# Editing a minibinder against the ribonuclease VapC

The target is ribonuclease VapC from Comamonadaceae: MASPRRQSSHRPPGKDGHVVLVDTHIISELMRRNPDPKVMEWFGRTPSIAVSVVTVDEIVYELSRRAMQPLRQRFDEFLVNIQILDLDYRIARRAGELRGALAAHGIVRHPSDMHIAATAQVHALTLVTRNVREFENCGIPLLNPYGG

The starting design is a 72-residue minibinder: DKRQFYLLVKAAHILDLFQEARREGRVEEVFRSPENRGHPRELLSLYEELRRRGYRFSDEEERDIRAIERLL

Folding the sequences together gives this model.
């Protein structure tokens, strides 16, 4: 019987099962002065996270609008150590399909939420979010670190 | 390092408050308030821990930290 080797020489984003996609609200929580202890415990136990470029847009917008340069610097340093997932053609097409299918059933969703959901689906990632109900119909695994 | 990130975020919030208060000319007023008067001592504690971990603050950050230290 061959001995299993746990270490692989290649770990692309989303293909090794260790990476989770984190939405904008979770990143905002981690950036608070006194973040929710459950979210901090979850973050401490989570080996790898990724974010969408949509989340980068939203966080940098808010920090820039509020002139919060020290926090902006912390976010920039945080980004160096995580995976940042682009909004490419496949993800944009899938996001349109998700949003359109939901709208056909009378469910209206924000485009940036569907971009994030499509990112999770295309990369086969669990989406970490407080707003589980916003994503329940998107066919992706969800985790709420607030314990809810 | 996730612990270091948390410490840096806490320090950054105090630095943001100082920079905002300085722009408004209200540093003493802001840092004497009950909700903020503990921040200078908290920042120095964070600074010592982050320096022990090897984090290097910028020259601007060092100047701001020393200005906040003088509020003690």
């Amino acid at each position: 019987m061959a001995s299993p080797r746990r270490q692989s020489s290649h770990r692309p984003p989303g293909k090794d099962g260790h990476v989770v996609l984190v939405d904008t609200h979770i990143i905002s929580e981690l950036m608070r002065r006194n973040p929710d202890p459950k979210v901090m415990e979850w973050f401490g136990r989570t080996p790898s996270i990724a974010v969408s470029v949509v989340t980068v847009d939203e966080i940098v917008y808010e920090l820039s609008r509020r002139a919060m340069q020290p926090l902006r610097q912390r976010f920039d340093e945080f980004l160096v150590n995580i995976q940042i997932l682009d909004l490419d053609y496949r993800i944009a097409r899938r996001a349109g399909e998700l949003r359109g299918a939901l709208a056909a059933h009378g469910i209206v969703r924000h485009p940036s939420d569907m971009h994030i959901a499509a990112t999770a689906q295309v990369h086969a990632l669990t989406l970490v979010t407080r707003n589980v109900r916003e994503f329940e119909n998107c066919g992706i695994p969800l985790l709420n670190p607030y314990g809810g | 390092d996730k612990r270091q990130f948390y410490l840096l975020v806490k320090a950054a919030h105090i630095l943001d408050l100082f920079q905002e208060a300085r722009r408004e000319g209200r540093v003493e007023e802001v840092f004497r308030s009950p909700e903020n008067r503990g921040h200078p001592r908290e920042l120095l504690s964070l600074y010592e821990e982050l320096r022990r971990r090897g984090y290097r603050f910028s020259d601007e950050e060092e100047r701001d930290i020393r200005a906040i230290e003088r509020l003690l």

The site on the target combines nonpolar helical residues, including Met31, Phe43, Pro70, Leu71 and Phe78, with the charged Arg74 and Glu77 and a loop running from Arg32 to Pro35. The binder lays its first helix across this surface, supported by helices 3 and 4 and a loop.

All structures and changes in binding described here are predictions, not measurements. Every edit is in the binder, and each mutant is compared with the parent, meaning the best design so far.

## Along the first helix and into helix 3

Problem: What happens when p.Phe5Leu and p.Gln19Phe are made together in helix 1?

Solution: The mutant ranks far lower, and no reliable binding arrangement emerges. In the parent, Phe5 rests against target Met31 and Phe78, while Gln19 lies against target Pro70. Leucine may underfill the aromatic ring's space, or the new phenylalanine may fit poorly; the pairing leaves this open.

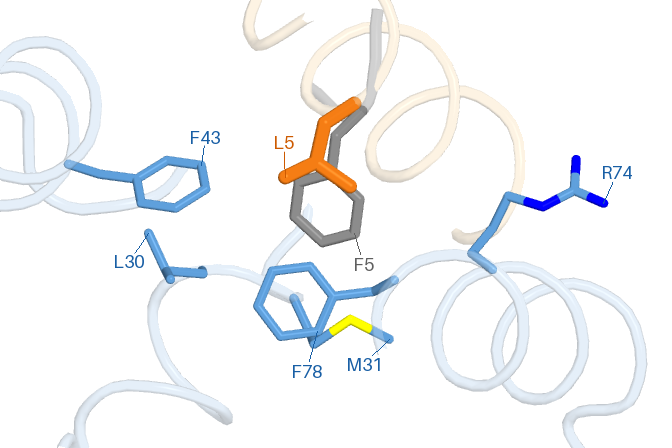
The p.Phe5Leu edit is laid onto the parent's pose near target Met31 and Phe78, with the old side chain gray, the new one orange and target residues blue. Each close-up shows one of several predicted models, with close polar atoms joined by dashes; some don't hold up in repeat predictions, and the text doesn't count them.

Problem: How does the binder respond to p.Lys2Glu with p.Leu8Ile?

Solution: Predicted affinity is much lower, and the complex cannot be modelled with confidence. Lys2 donates hydrogen bonds to the backbone of target Phe43 and Thr46, which a glutamate side chain cannot do. Leu8 leans on target Arg74, and isoleucine's branching could disturb that fit. Either edit may be responsible.

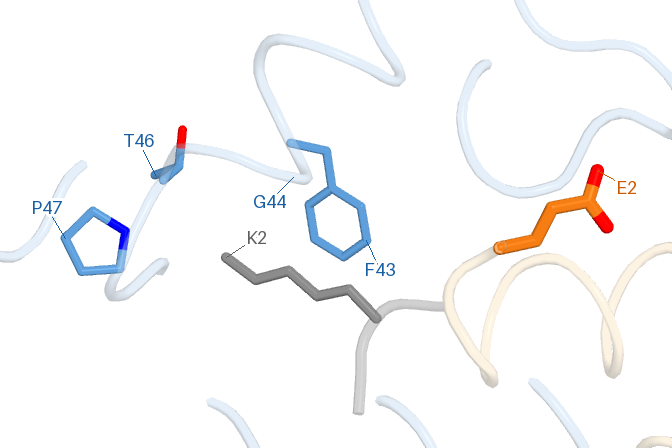
The p.Lys2Glu edit is laid onto the parent's pose beside target Phe43, Gly44 and Thr46.

Problem: What comes of combining p.Ala12Gly in helix 1 with p.His39Arg in helix 3?

Solution: The modelled interaction gets much weaker, leaving the binder's placement uncertain. Ala12 nestles among target Pro70, Leu71 and Arg74; glycine removes its methyl group and tends to loosen helices. His39 hydrogen-bonds to target Arg33, which an arginine might repel. Both explanations are plausible, and neither is isolated.

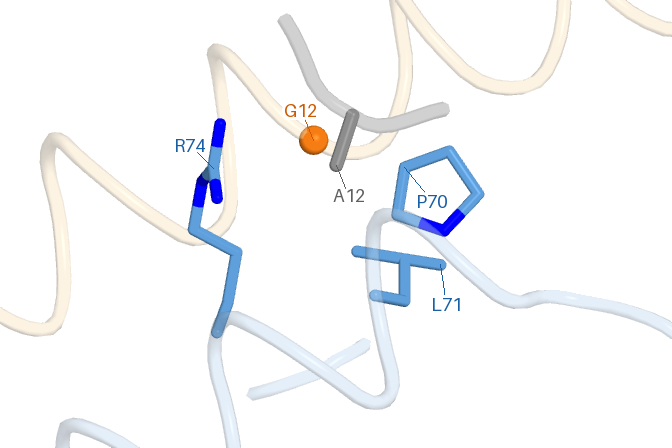
The p.Ala12Gly edit is shown with target Pro70, Leu71 and Arg74.

## The N-terminal end of helix 1

Problem: What does p.Lys2Arg do by itself?

Solution: The mutant ranks about level with the parent and is not kept. Arginine preserves the hydrogen bonds to the backbone of target Phe43 and Thr46, adds one to the Pro47 backbone, and loses contact with Gly44. The extra bond brings no evident gain, perhaps because long, flexible side chains pay a price for being held still.

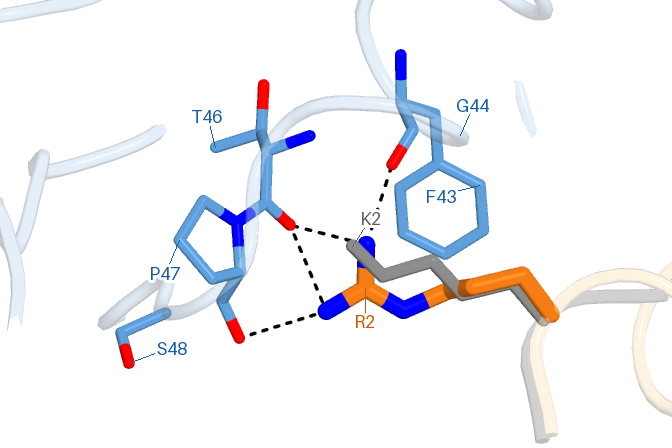
The p.Lys2Arg edit is shown with target Phe43, Thr46 and Pro47.

Problem: What is the effect of p.Tyr6Trp, a helical turn further along?

Solution: Predicted affinity is essentially unchanged, so the parent stays. Tyr6 lies against target Pro35 and Met40, whereas tryptophan touches Met40 and Phe43. The larger ring seems to trade one nonpolar contact for another.

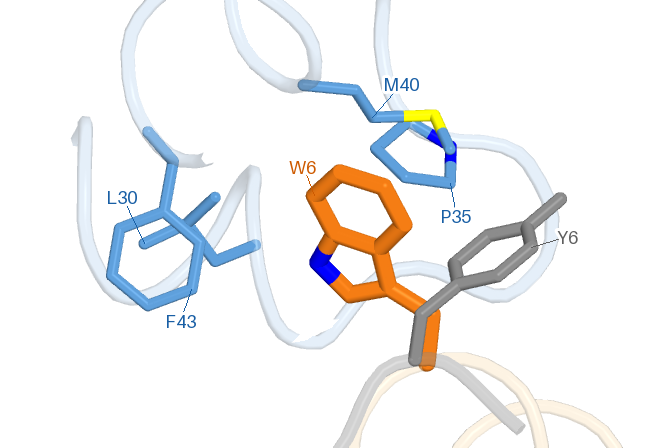
The p.Tyr6Trp edit is shown with target Pro35, Met40 and Phe43.

## Helix 4 and the central stretch of helix 1

Problem: How does p.Glu61Tyr in helix 4 fare?

Solution: This mutant ranks far lower and has no dependable docked structure. Glu61 forms a salt bridge with target Arg74. Tyrosine removes the negative charge and adds a bulky ring, so lost attraction, perhaps compounded by crowding, is the likely cause.

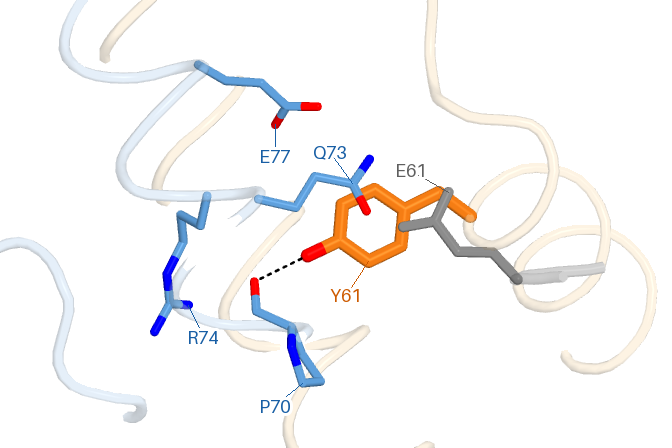
The p.Glu61Tyr edit is shown with target Pro70, Gln73, Arg74 and Glu77.

Problem: What follows from pairing p.Lys2Glu with p.Val9Tyr?

Solution: The modelled interaction gets far weaker, with no convincing fit to the target. Val9 sits against target Met31, where tyrosine may be too large. However, Glu2 again gives up lysine's hydrogen bonds to the target backbone, so the loss cannot be assigned to position 9 alone.

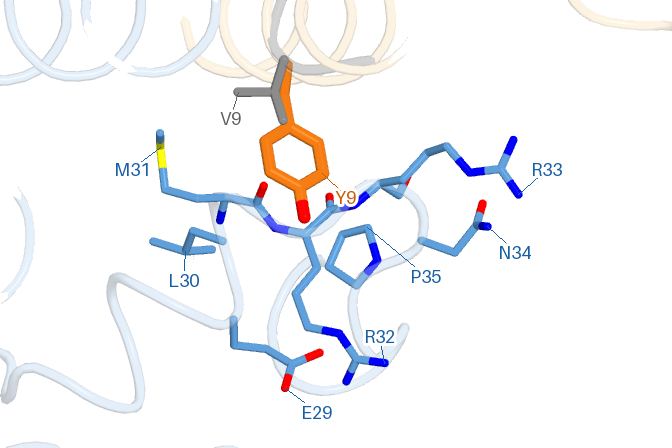
The p.Val9Tyr edit is laid onto the parent's pose near target Leu30, Met31 and Arg32.

Problem: Where do p.Phe5Ile and p.His13Tyr leave the design?

Solution: It ranks far below the parent, and its binding mode is unresolved. His13 hydrogen-bonds to the backbone of target Met31 and Arg33 while fitting against Arg32, Arg33 and Leu71. Tyrosine lacks the ring nitrogens that suit this arrangement. Isoleucine also removes the Phe5 ring from target Met31 and Phe78, so both edits are suspects.

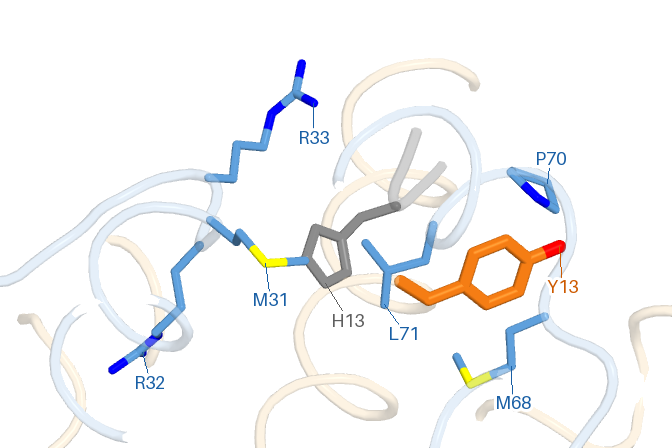
The p.His13Tyr edit is shown with target Met31, Arg32, Arg33 and Leu71.

Problem: What about the neighbouring edits p.Val9Thr and p.Lys10Asp?

Solution: Predicted affinity is far lower, and no trustworthy complex results. Threonine puts a hydroxyl where Val9 offers a methyl group to target Met31. Lys10 hydrogen-bonds to target Asn34 and the Arg33 backbone; aspartate is shorter and cannot donate such bonds. Their separate effects are unknown.

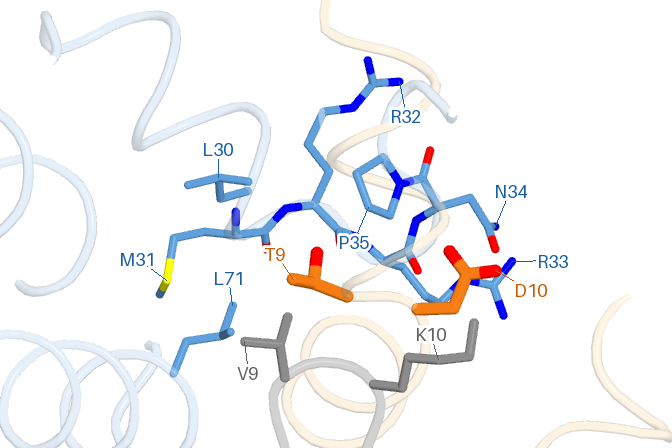
The p.Val9Thr and p.Lys10Asp edits are laid onto the parent's pose near target Met31, Arg33 and Asn34.

## Helix 1 opposite target Met31, Phe43 and Pro70

Problem: What does p.Asp16Val do?

Solution: The mutant ranks higher and becomes the parent. Asp16 lies against target Met68 and Pro70 and hydrogen-bonds to the Leu71 backbone. Valine gives up that bond but makes nonpolar contact with all of these residues. This greasy patch probably prefers a hydrocarbon side chain to a charge that must shed water on binding.

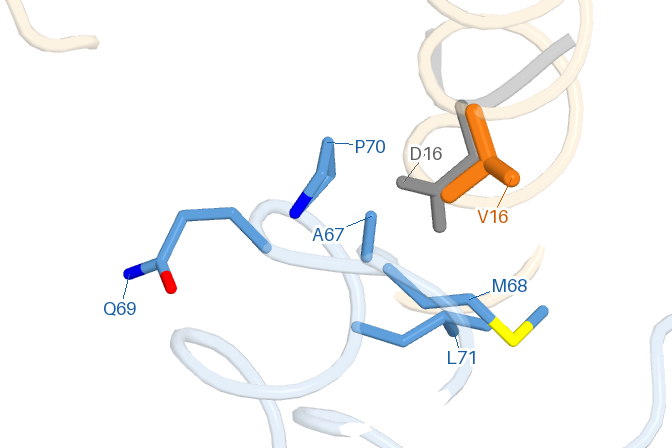
The p.Asp16Val edit is shown with target Met68, Pro70 and Leu71.

Problem: With Val16 in place, what is the result of p.Val9Ser?

Solution: The modelled interaction gets much weaker. In this parent, Val9 presses against target Met31 and Arg74, but serine only grazes Leu30, Met31 and Leu71. Made alone, the edit shows that position 9 matters, probably because a small polar side chain leaves a nonpolar space unfilled.

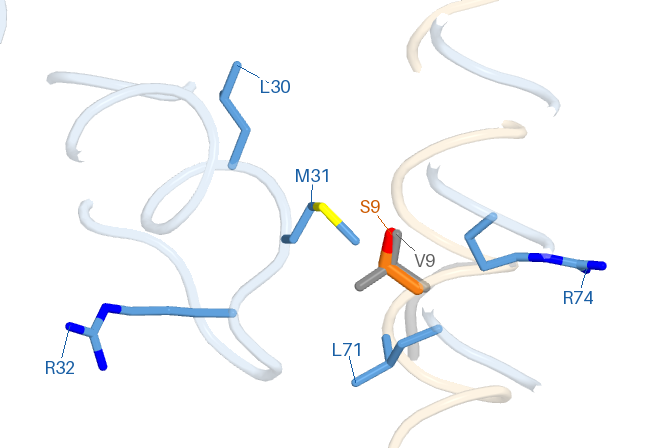
The p.Val9Ser edit is shown with target Met31, Leu71 and Arg74.

Problem: How do p.Lys2Ser and p.Leu15Ile perform together?

Solution: Predicted affinity holds roughly steady, and neither edit is carried forward. Ser2 still touches target Phe43 but loses the hydrogen bonds to the Phe43 and Thr46 backbone. Ile15 meets target Pro70 as leucine does. Unless the edits offset each other, those bonds are dispensable, so any harm from Glu2 earlier would more likely reflect its negative charge.

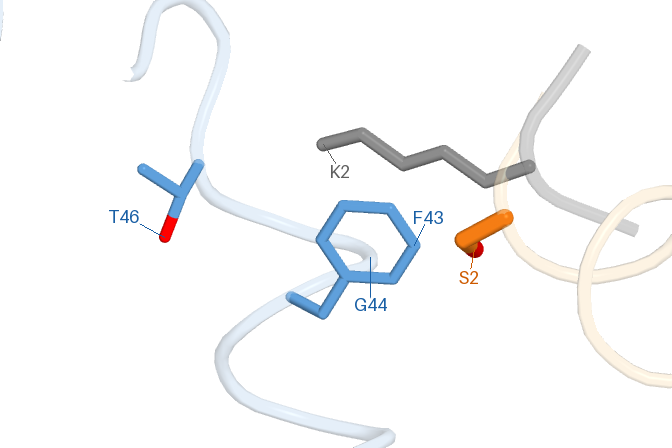
The p.Lys2Ser edit is shown with target Phe43, Gly44 and Thr46.

## Around target Arg33 and Arg74

Problem: What does p.Glu61His make of the helix 4 position?

Solution: The mutant ranks lower. Histidine settles against target Pro70, and the salt bridge with target Arg74 disappears. As with tyrosine, a ring without negative charge appears to be a poor substitute for glutamate.

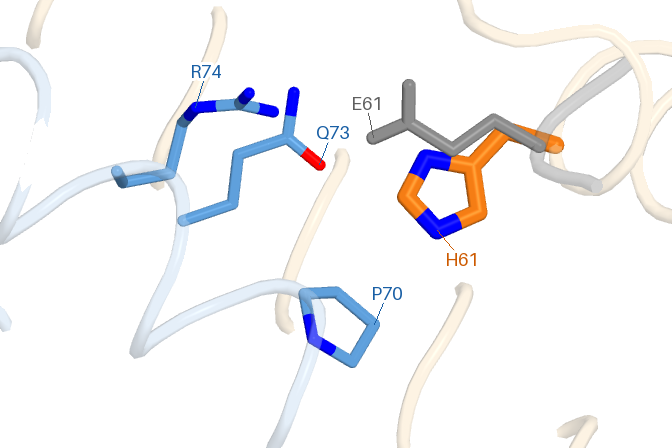
The p.Glu61His edit is shown with target Pro70, Gln73 and Arg74.

Problem: What happens with p.Lys10Gln in helix 1 and p.Ser58Pro in a binder loop?

Solution: Predicted affinity is higher, and both edits pass into the new parent. Lys10 hydrogen-bonds to the target loop but holds its positive charge close to target Arg33. Neutral Gln10 lies along Arg33, hydrogen-bonding to it and to the backbone of target Arg32 and Asn34. Pro58 touches target Gln73, whereas Ser58 has no lasting contact.

Elsewhere, target Arg74 gains contact with binder Phe5 and a backbone hydrogen bond with binder Leu8, while losing its bond to binder Tyr55. Relief of charge repulsion and a stiffer binder loop could both help, but neither edit is tested alone.

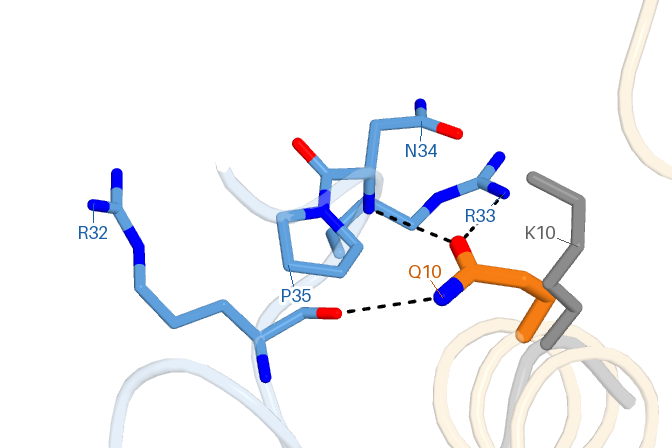
The p.Lys10Gln edit is shown with target Arg32, Arg33 and Asn34.

Problem: How does this parent respond to p.Ala11Gly with p.His13Lys?

Solution: The mutant ranks much lower and cannot be placed reliably on the target. Ala11 only brushes target Arg74, though glycine could destabilize the helix. Lysine replaces the His13 ring, bonded to the backbone of target Met31 and Arg33, with a flexible positive chain beside target Arg32 and Arg33. Repulsion is plausible, but the edits cannot be separated.

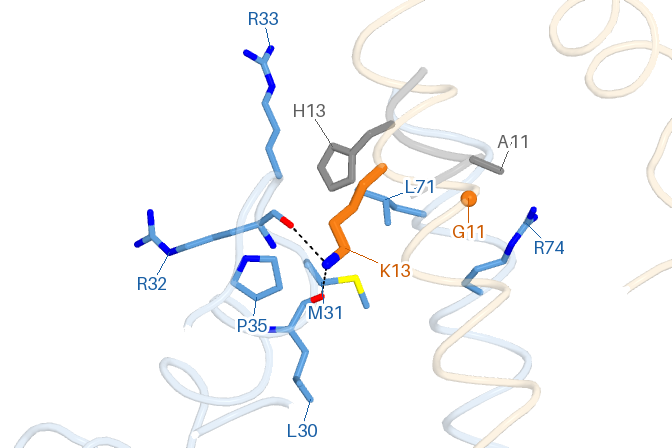
The p.His13Lys and p.Ala11Gly edits are shown with target Met31, Arg32, Arg33 and Arg74.

Problem: What is the effect of p.Glu61Asp?

Solution: The modelled interaction gets weaker. Aspartate keeps the charge but is a methylene shorter, and it scarcely reaches target Arg74. Besides the salt bridge, Arg74 loses its contacts with binder Phe5 and Val9 and its backbone hydrogen bond with Leu8, while regaining the Tyr55 bond. Position 61 apparently needs length as well as charge.

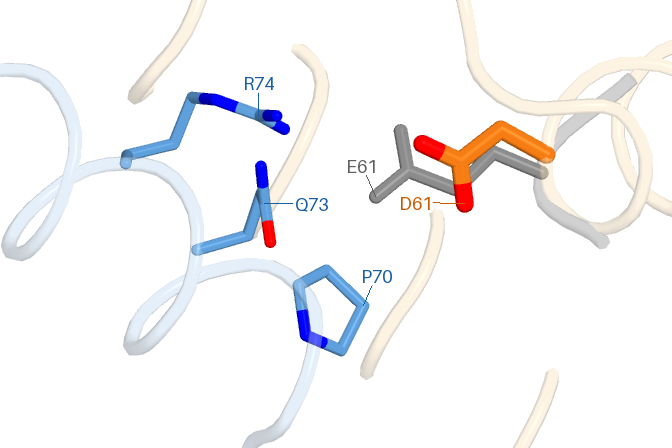
The p.Glu61Asp edit is shown with target Pro70, Gln73 and Arg74.

Problem: What comes of p.Leu8Phe with p.Val9Thr?

Solution: Predicted affinity is much lower. Phe8 retains leucine's contact and backbone hydrogen bond with target Arg74. Thr9 still meets target Met31, but both it and binder Phe5 lose touch with Arg74. A penalty for polarity at position 9 would agree with the serine mutant, although the bulkier Phe8 may also contribute.

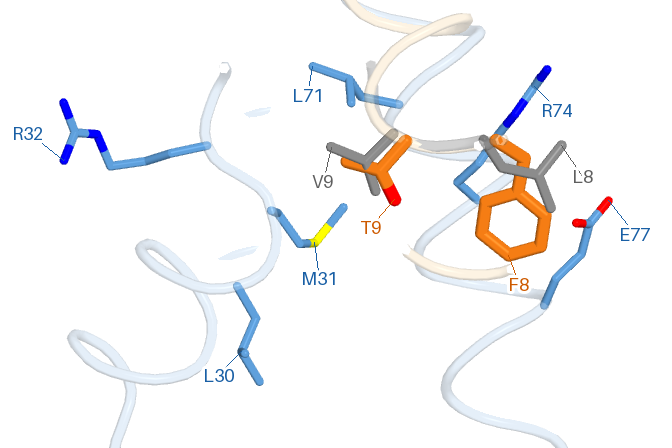
The p.Val9Thr and p.Leu8Phe edits are shown with target Met31, Leu71 and Arg74.

## What the target wants

The best design carries p.Lys10Gln, p.Asp16Val and p.Ser58Pro. It ranks far higher than the starting design, and its interface is predicted with confidence.

Its sequence is: DKRQFYLLVQAAHILVLFQEARREGRVEEVFRSPENRGHPRELLSLYEELRRRGYRFPDEEERDIRAIERLL

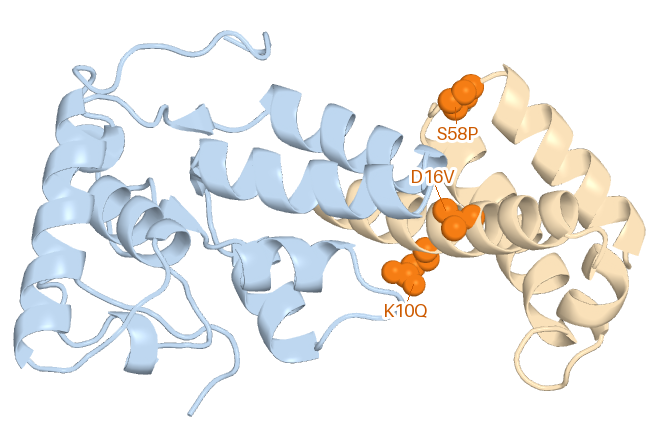
The final complex is shown with the target pale blue, the binder pale orange and side chains that differ from the start as orange spheres.

The predictions favor a snug nonpolar face on helix 1, with Val9 against target Met31 and Val16 against target Met68, Pro70 and Leu71. They also favor glutamate at position 61, whose length and charge suit target Arg74. Single edits support all three choices.

At the target's Arg33 loop, the favored design offers neutral hydrogen-bonding partners in Gln10 and His13, with His39 and a salt bridge from Glu42 alongside. The advantage of Gln10 is seen only together with Pro58. Phe5, Leu8, Ala12 and His13 look worth preserving, though each is altered only in paired edits. Positions 2, 6 and 15 tolerate some substitutions without predicted gain.

The predictions argue against a small polar residue at position 9, a charge on the target's Pro70 patch, and a shorter or uncharged residue at position 61. More tentatively, they discourage positive charge near target Arg33, glutamate at position 2 and glycine within helix 1.